The target is a THAP4-like heme-binding beta-barrel domain-containing protein from Hyphomicrobiales.

Target sequence: MPAVAATEPGAGNAELARPSFTAEPVFRDLNLLGNWALDCRAPASPQNPHVATTAAGDGRVVETHDVGPEFASNLYHFVAAHRLDKDSVEARVLFRPGLEGEEAQTLVMRVGKDAKGVETRRTIYNRGDDGVRVRNGVALRSGLKTPVLRRCG

Starting minibinder sequence: EFTKEEKEKIEEKEKKLEDLLEKVKEKFDNEEFIKNLKFIKGFVLNFNIDYDELDDLIEEAAEAIDEEDEEKIDKVSDKFKKLQNKAIKFL

In silico complex, binder last:
């Protein structure tokens, strides 16, 4: 018997086809708000970004990637999202909204837990202006697996 | 979490970029090239960097530095800036 979140694509999907700020409820359902890093105990750096994912109050989710003091943080606005299954979300995001290099992207993120029960998240798909960049958790240009981020404090 | 092979690739690229940085700082007063190299070194873990393209640019940079050719240095610096622009668009 199908139950469930996987059978609710209509509500989220219809809104993803229009400019709407529907990301927040989906991010809350999957517990994606909060702080994340590869290593929560190490300082922010390009190899260990500290990710802050927060609700903007209007249905957007704003995410900053703090990569240390030598570089400006990266900024993302998630404007729409829908669940693909119990652990995954497809989202539309604006990278650097209103700034030089602004780009609309499609992301799929998967949530989970590590062996110690710490919540994790990982990007498994990303498409931007030049096509698909991450597929099945692998960055196509580098061959590297995308990182597993852990919830911090 | 990266495999041993993935970590070795990343460390290899970081080492090569650090070596270029040291040479540029020693031989040239080119603040823009130093900035562009520091950026790419910091983001070598970035998943939208084409490692073959990066290797080619590193070799081109090493040649330009050894020849002390300011026109080639400016050209390769621009190529690193273009790679930087690709890298900052992801995750």
């Amino acid at each position: 018997m199908p139950a469930v979140a996987a059978t609710e694509p209509g509500a989220g999907n219809a809104e993803l086809a229009r400019p709407s700020f529907t990301a927040e409820p989906v991010f809350r359902d999957l517990n994606l708000l909060g702080n994340w890093a590869l290593d929560c105990r190490a300082p922010a750096s390009p190899q260990n970004p500290h990710v802050a994912t927060t609700a903007a109050g209007d249905g957007r989710v704003v995410e900053t990637h703090d990569v240390g003091p030598e570089f400006a943080s990266n900024l993302y606005h998630f404007v729409a999202a829908h669940r693909l299954d119990k652990d995954s979300v497809e989202a539309r995001v604006l990278f650097r909204p209103g700034l030089e290099g602004e780009e609309a992207q499609t992301l799929v993120m998967r949530v989970g837990k590590d062996a110690k029960g710490v919540e994790t998240r990982r990007t498994i798909y990303n498409r931007g202006d030049d096509g698909v960049r991450v597929r099945n958790g692998v960055a196509l240009r580098s061959g590297l697996k995308t990182p597993v981020l852990r919830r911090c404090g | 979490e990266f495999t041993k092979e993935e970590k070795e690739k990343i460390e290899e690229k970081e080492k090569k970029l650090e070596d270029l940085l040291e040479k540029v700082k020693e031989k040239f007063d080119n603040e823009e090239f130093i900035k562009n190299l520091k950026f790419i070194k910091g983001f070598v873990l970035n998943f939208n960097i084409d490692y073959d393209e990066l290797d080619d640019l590193i070799e081109e940079a090493a040649e330009a530095i050894d020849e002390e050719d300011e026109e080639k240095i400016d050209k390769v610096s621009d190529k690193f800036k273009k790679l930087q622009n690709k890298a900052i668009k992801f995750l």

All structures and binding effects described here were computed, not measured.

In the first round, F47D/F90A was predicted to weaken binding, and the starting design remained the current lead. The binder's loop residue F47 had lain against target A139 and L144 through P147, while F90, in helix 4, had rested on target R133. The variant could not be placed reliably on the target. A charge facing a largely nonpolar patch and the loss of a ring beside arginine were both plausible costs.

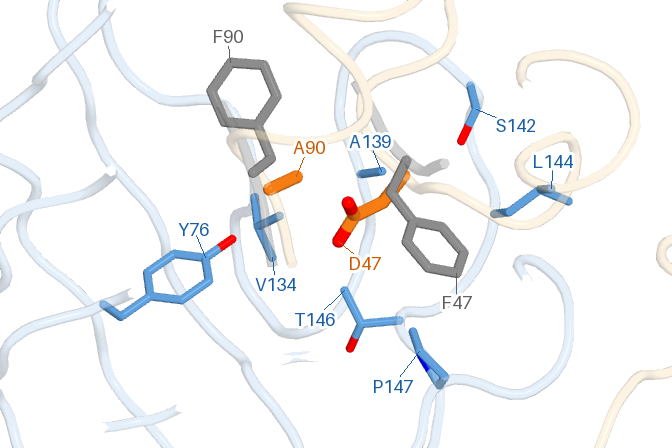
F47D/F90A is shown near target A139, L144, T146 and P147, with old side chains gray, new ones orange and target residues blue. Dashes in these pictures mark polar contacts in a single prediction; the text follows the consensus of the predictions, so the two can differ.

K41Y/L45Y, both in helix 2, was computed to be unfavorable. K41 had only grazed target Q47, and L45 had leaned against it. No dependable binding mode emerged, perhaps because the tyrosines crowded the approach to that target loop.

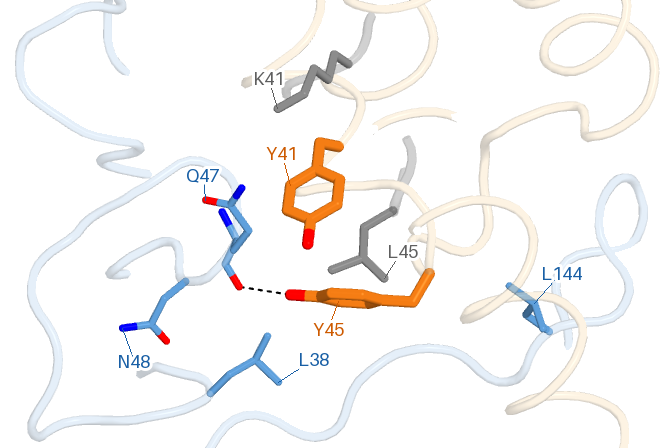
K41Y/L45Y is shown with target L38, Q47, N48 and L144.

The next round, E6R/F90H, was predicted to weaken binding. E6, in helix 1, had touched target L144 and hydrogen-bonded to the backbone of target K145. Arginine reversed the charge near that lysine, while histidine offered target R133 a smaller, more polar ring. The variant's placement was uncertain, and either substitution could have been responsible.

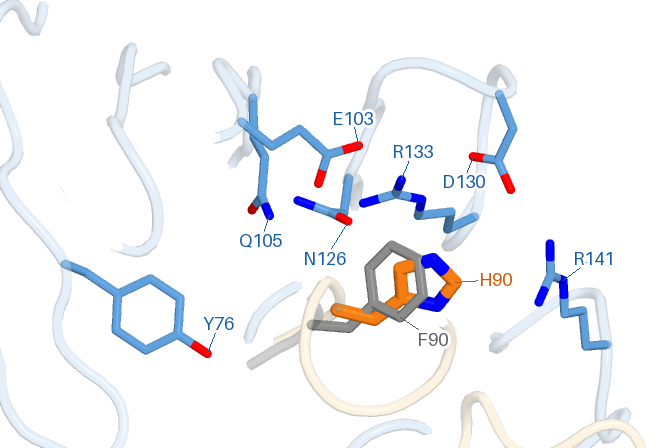
F90H is shown with target residues including D130, R133 and R141.

F39Y/F47L left predicted binding about the same and was not kept. In helix 2, Y39 met target F71 as phenylalanine had. L47 gave up target L144 and K145 but retained A139, T146, P147 and the backbone hydrogen bond to S142, which the backbone of binder I49 now also bonded. Position 47 apparently did not need an aromatic ring.

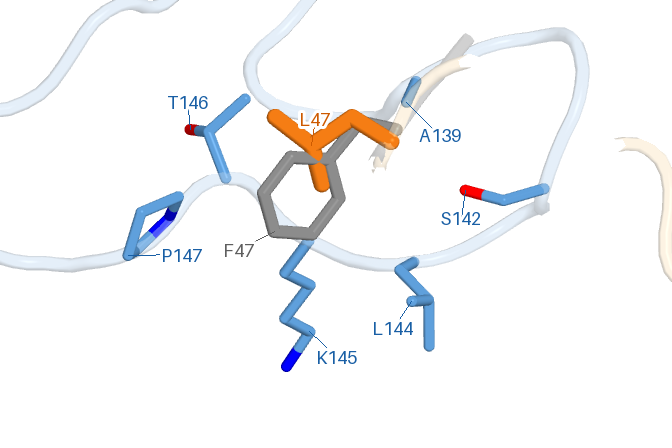
F47L is shown with target A139, S142 and L144 through P147.

E6K/F90K was computed to be unfavorable, with no convincing model of the complex. Lysines replaced the glutamate beside target L144 and K145 and the ring on target R133. Both brought positive charge toward positive target residues, so repulsion was a reasonable suspect.

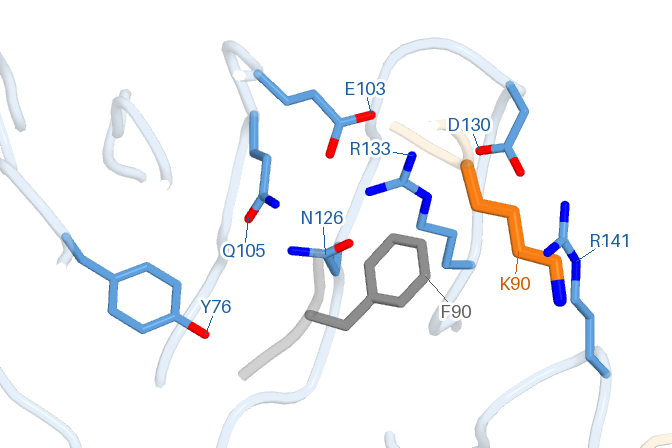
F90K, with the variant laid onto the earlier design's pose, is shown near target D130, R133 and R141.

N48F/K86E was predicted to strengthen binding and became the current lead. K86, in helix 4, had sat close to the like charge of target R141. E86 formed a salt bridge with it instead, a likely benefit despite the nearby negative charge of target D130. In the loop, F48 only brushed target R141, much as asparagine had. Helix 2 also rearranged its contacts: K35 reached target F71, F39 and N46 engaged target P46, and F43 left target V67 and F71.

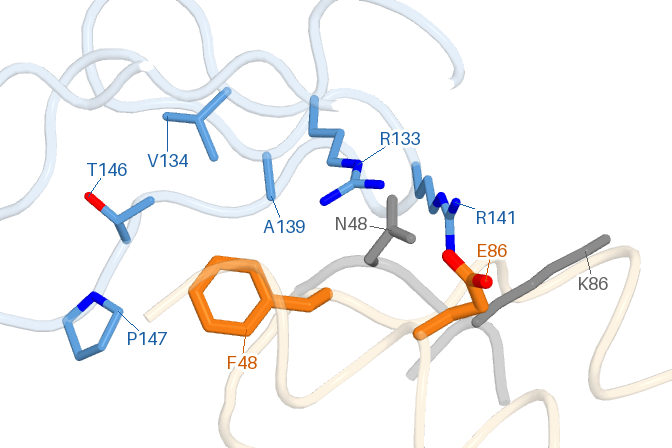
N48F/K86E is shown with target R133, V134, A139, R141, T146 and P147.

With E6I/K89E, binding was predicted to weaken. E6 had lain against target L144. K89, in helix 4, had stretched along target F95, E103 and R133, forming a salt bridge with E103 and a backbone hydrogen bond to Q105. The new complex was too uncertain to interpret, but facing E103 with another acid may have outweighed any relief of repulsion from R133.

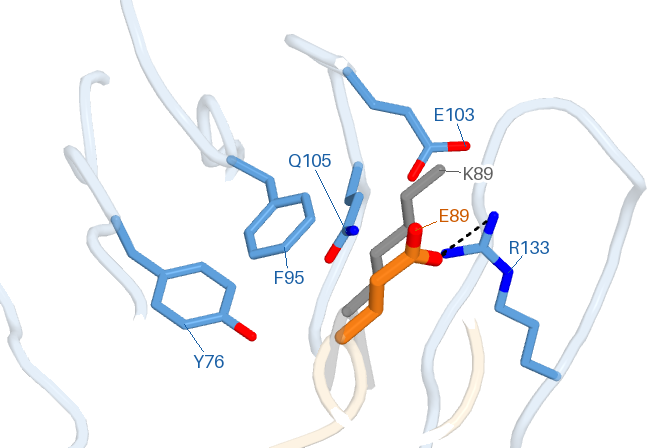
K89E is shown with target Y76, F95, E103, Q105 and R133.

L45V/F90Y was computed to be roughly neutral, so the current lead stood. Valine still met target Q47, suggesting that position 45 could manage with less bulk. Y90 kept the ring against target R133 and added contact and a hydrogen bond with target R141, without a net predicted gain.

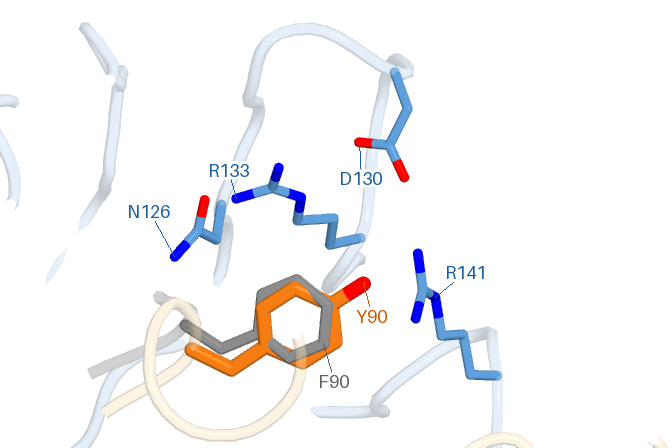
F90Y is shown with target N126, D130, R133 and R141.

L45Q/Y51I also made little difference to predicted binding and was set aside. Q45 stayed against target Q47 and hydrogen-bonded to it. In helix 3, position 51 moved from target L144 to S142, and target R141 exchanged its salt bridge with binder E86 for one with binder E53. The gains and losses may have canceled.

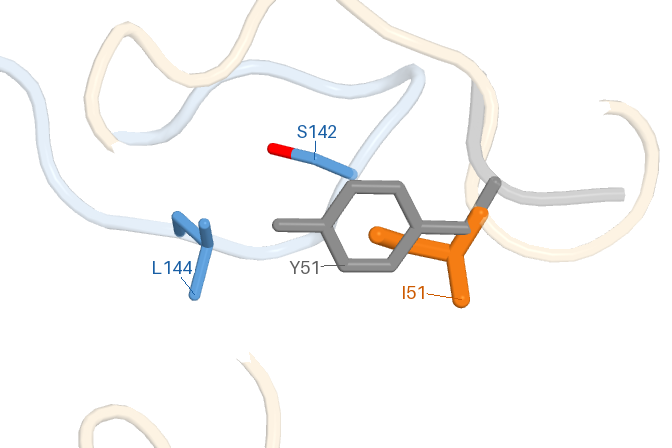
Y51I is shown with target S142 and L144.

K38N/F90Y was predicted to weaken binding, and its position on the target was unresolved. Since F90Y had been tolerated alongside L45V, suspicion fell on K38N in helix 2. K38 had made only glancing contact with target E70, but opposite charges can attract without close packing, and asparagine would have removed that attraction.

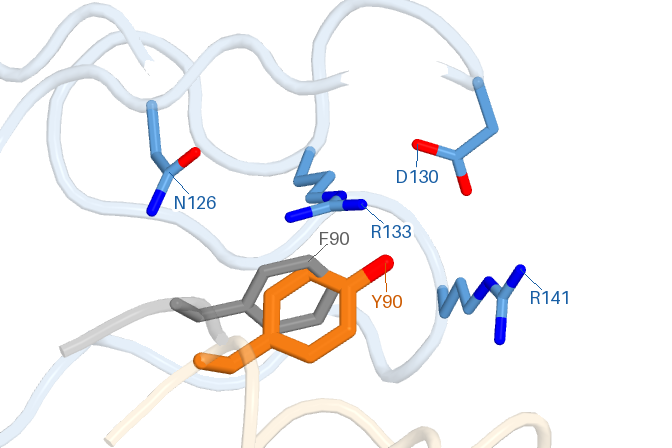
F90Y is shown beside target N126, D130, R133 and R141.

F39L/N46V, in helix 2, was computed to be unfavorable and gave no trustworthy complex. F39 had spanned target P46, V67 and F71, and binder N46 had hydrogen-bonded to the backbone of target P46. Leucine may have covered that nonpolar patch less well than a ring, and valine, branched close to the backbone, is a relatively poor helix former.

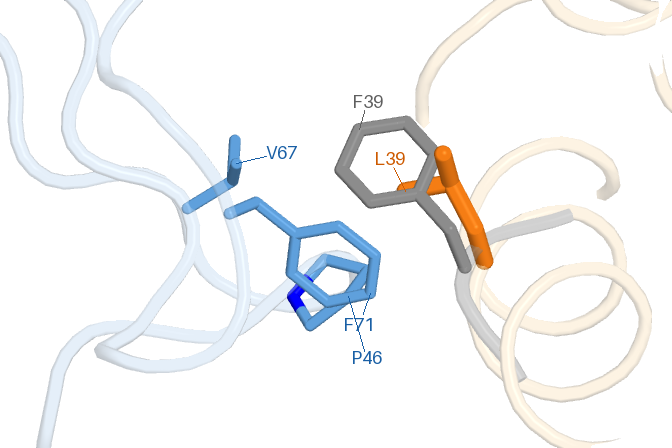
F39L is shown with target P46, V67 and F71.

The loop substitutions I49N/L91Y were predicted to weaken binding. I49 had lightly touched target R141 and S142, while the terminal L91 had rested against target H65 on a barrel strand. The variant's pose was in doubt. Tyrosine may have been too bulky or polar there, though asparagine could also have unsettled the binder's loop.

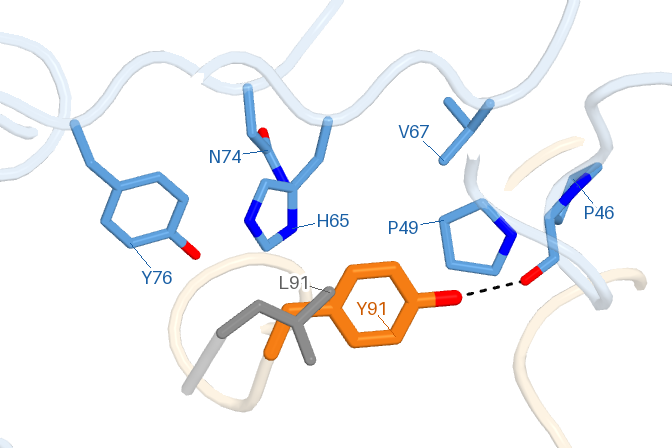
L91Y is shown with target residues including P49, H65 and Y76.

L45A/F47G was predicted to strengthen binding greatly and became the current lead. A45 left target Q47 and just reached target L144. G47 shed the ring's contacts with target A139, L144, T146 and P147 but kept the backbone hydrogen bond to S142. Binder N46 gained contact with target P147, while K89 lost its salt bridge to target E103. These contacts did not explain so large a gain. Smaller side chains and glycine's flexibility may have let the helix end and loop settle more comfortably.

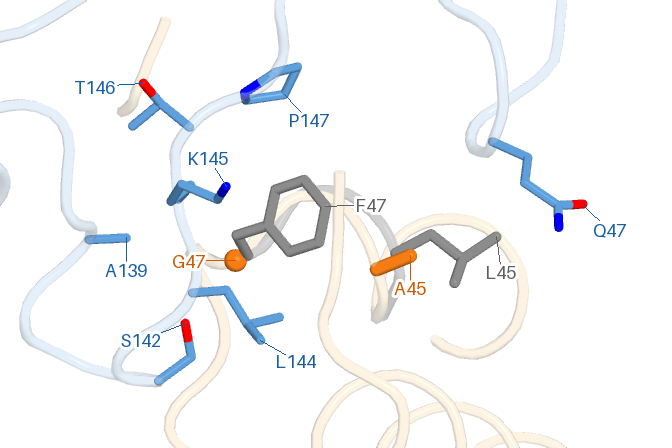
L45A/F47G is shown with target Q47, A139, S142 and L144 through P147.

E14N/L91H was computed to be unfavorable. Position 14, in helix 1, had no persistent target contact before or after. H91 kept leucine's contacts with target H65, Y76, F78 and L107 and added hydrogen bonds to target E63 and T123, while the backbone of F90 bonded to target Y76. Those bonds may not have repaid the cost of removing water from a polar ring in fairly hydrophobic surroundings.

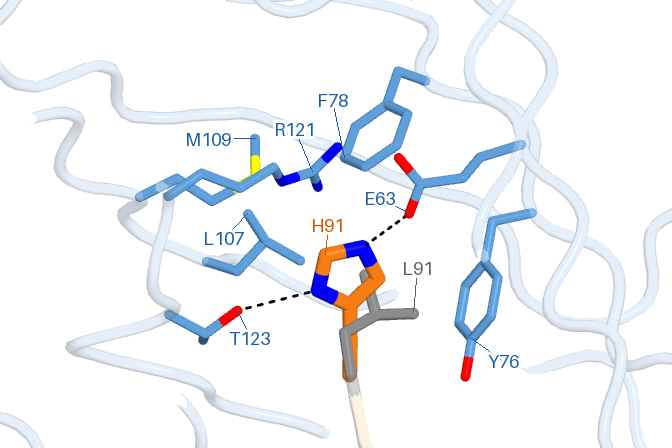
L91H is shown with target residues including E63, Y76, F78, L107 and T123.

For E1K/G42F, the prediction was much weaker binding. The terminal E1 had skimmed target K145, whereas K1 made no lasting contact. G42, in helix 2, had formed a backbone-to-backbone hydrogen bond with target Q47. F42 instead pressed against target P46 and Q47, and the binder shifted. Although K35 and Y51 found new contacts, F2, E6 and I10 all left target L144. The ring probably obstructed a close approach that glycine had allowed.

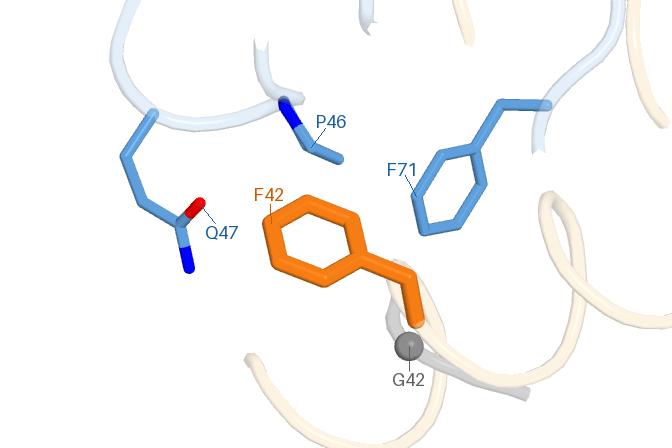
G42F is shown with target P46, Q47 and F71, with the old binder laid onto the new pose.

F2N/N46L was computed to be favorable and became the current lead. Near the binder's N terminus, N2 only grazed target L144 and K145, where phenylalanine had sat against L144. L46 traded asparagine's hydrogen bond to target P46 and contact with P147 for nonpolar packing against target P49. Leucine suits both a helix and a proline surface, which may explain why this pair fared better than the one containing N46V. Binder Y51 also gained a backbone hydrogen bond with target R141, and K89 recovered its salt bridge to target E103.

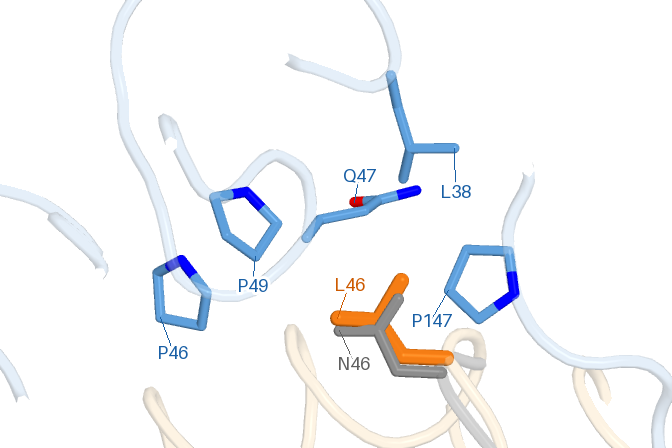
N46L is shown with target L38, P46, Q47, P49 and P147.

N2F/K35Y was predicted to weaken binding sharply. F2 returned to target L144. Y35, in helix 2, stayed against target F71 but lost lysine's hydrogen bond to the backbone of target E70. Binder K38 gained contact with F71, but F39 left target V67 and Y51 lost its bond to target R141. Earlier leads had carried F2, so K35Y seemed the likelier main cost, though it was never tried alone.

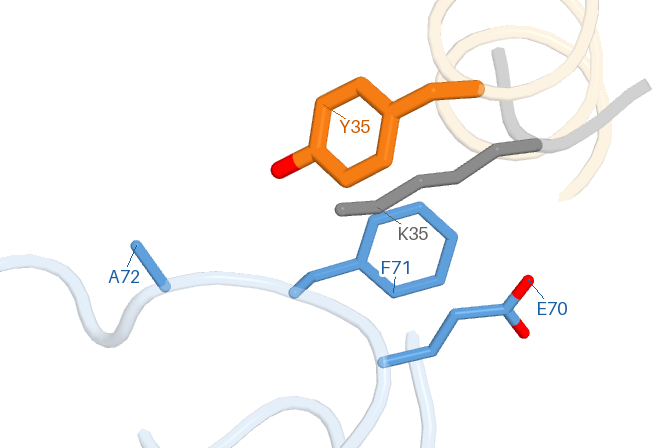
K35Y is shown with target E70, F71 and A72.

I73V/L91M was computed to be about neutral and was not adopted. Position 73, in helix 4, made no consistent target contact with either side chain. M91 met target P49 and H65 as leucine had, consistent with a preference for a flexible nonpolar chain there. Elsewhere, Y51 gained contact with target L144 and K89 lost its salt bridge to target E103.

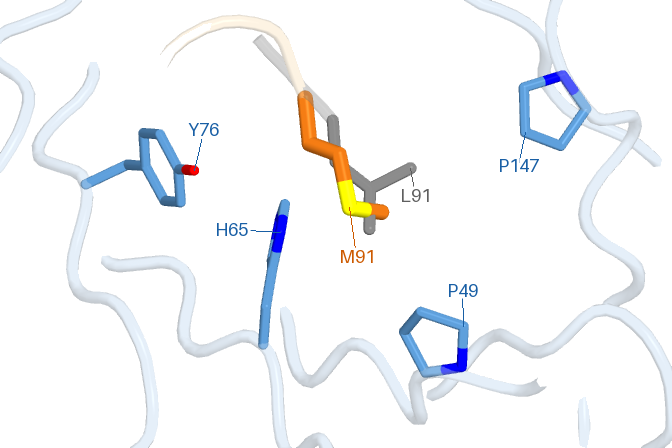
L91M is shown with target P49, H65, Y76 and P147.

The best design overall carried F2N/L45A/N46L/F47G/N48F/K86E. It was predicted to bind far more strongly than the starting design, with a confidently modelled interface.

Final sequence: ENTKEEKEKIEEKEKKLEDLLEKVKEKFDNEEFIKNLKFIKGFVALGFIDYDELDDLIEEAAEAIDEEDEEKIDKVSDKFKKLQNEAIKFL

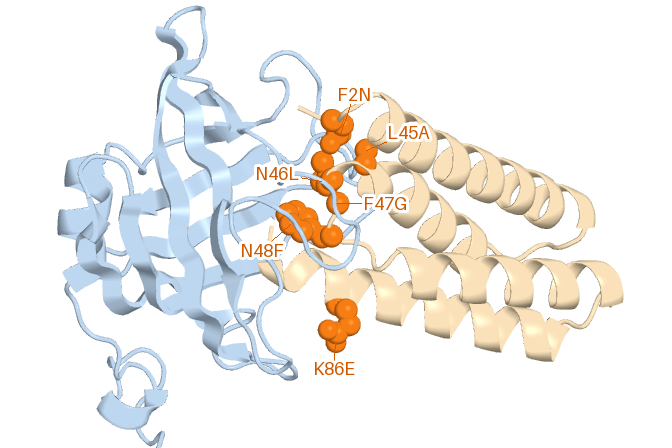
The final complex is shown with the target pale blue, the binder pale orange and the side chains that differ from the start as orange spheres.

Every substitution was tried as part of a pair, so preferences at single positions remain inferences. Along helix 2, the predictions favored lysines at 35 and 38 beside target E70, an aromatic ring at 39 over target P46, V67 and F71, glycine at 42 against target Q47, a small residue at 45, and leucine at 46 on target P49. In the following loop they favored glycine at 47, bonded through its backbone to target S142, and phenylalanine at 48. In the final model, F48 covered target A139, T146 and P147, the patch F47 had once occupied.

At the binder's C-terminal end, the predictions favored an acid at 86 for target R141, lysine at 89 for target E103, phenylalanine or tyrosine at 90 against target R133, and leucine or methionine at 91 near target H65. Binder I88 against target N74 and F95, and E6 and I10 against target L144, completed the main contacts. The predictions argued against bulky rings at 35, 42 and 45, polar rings at 91, an acid at 47 or 89, and positive charge at 6 or 90.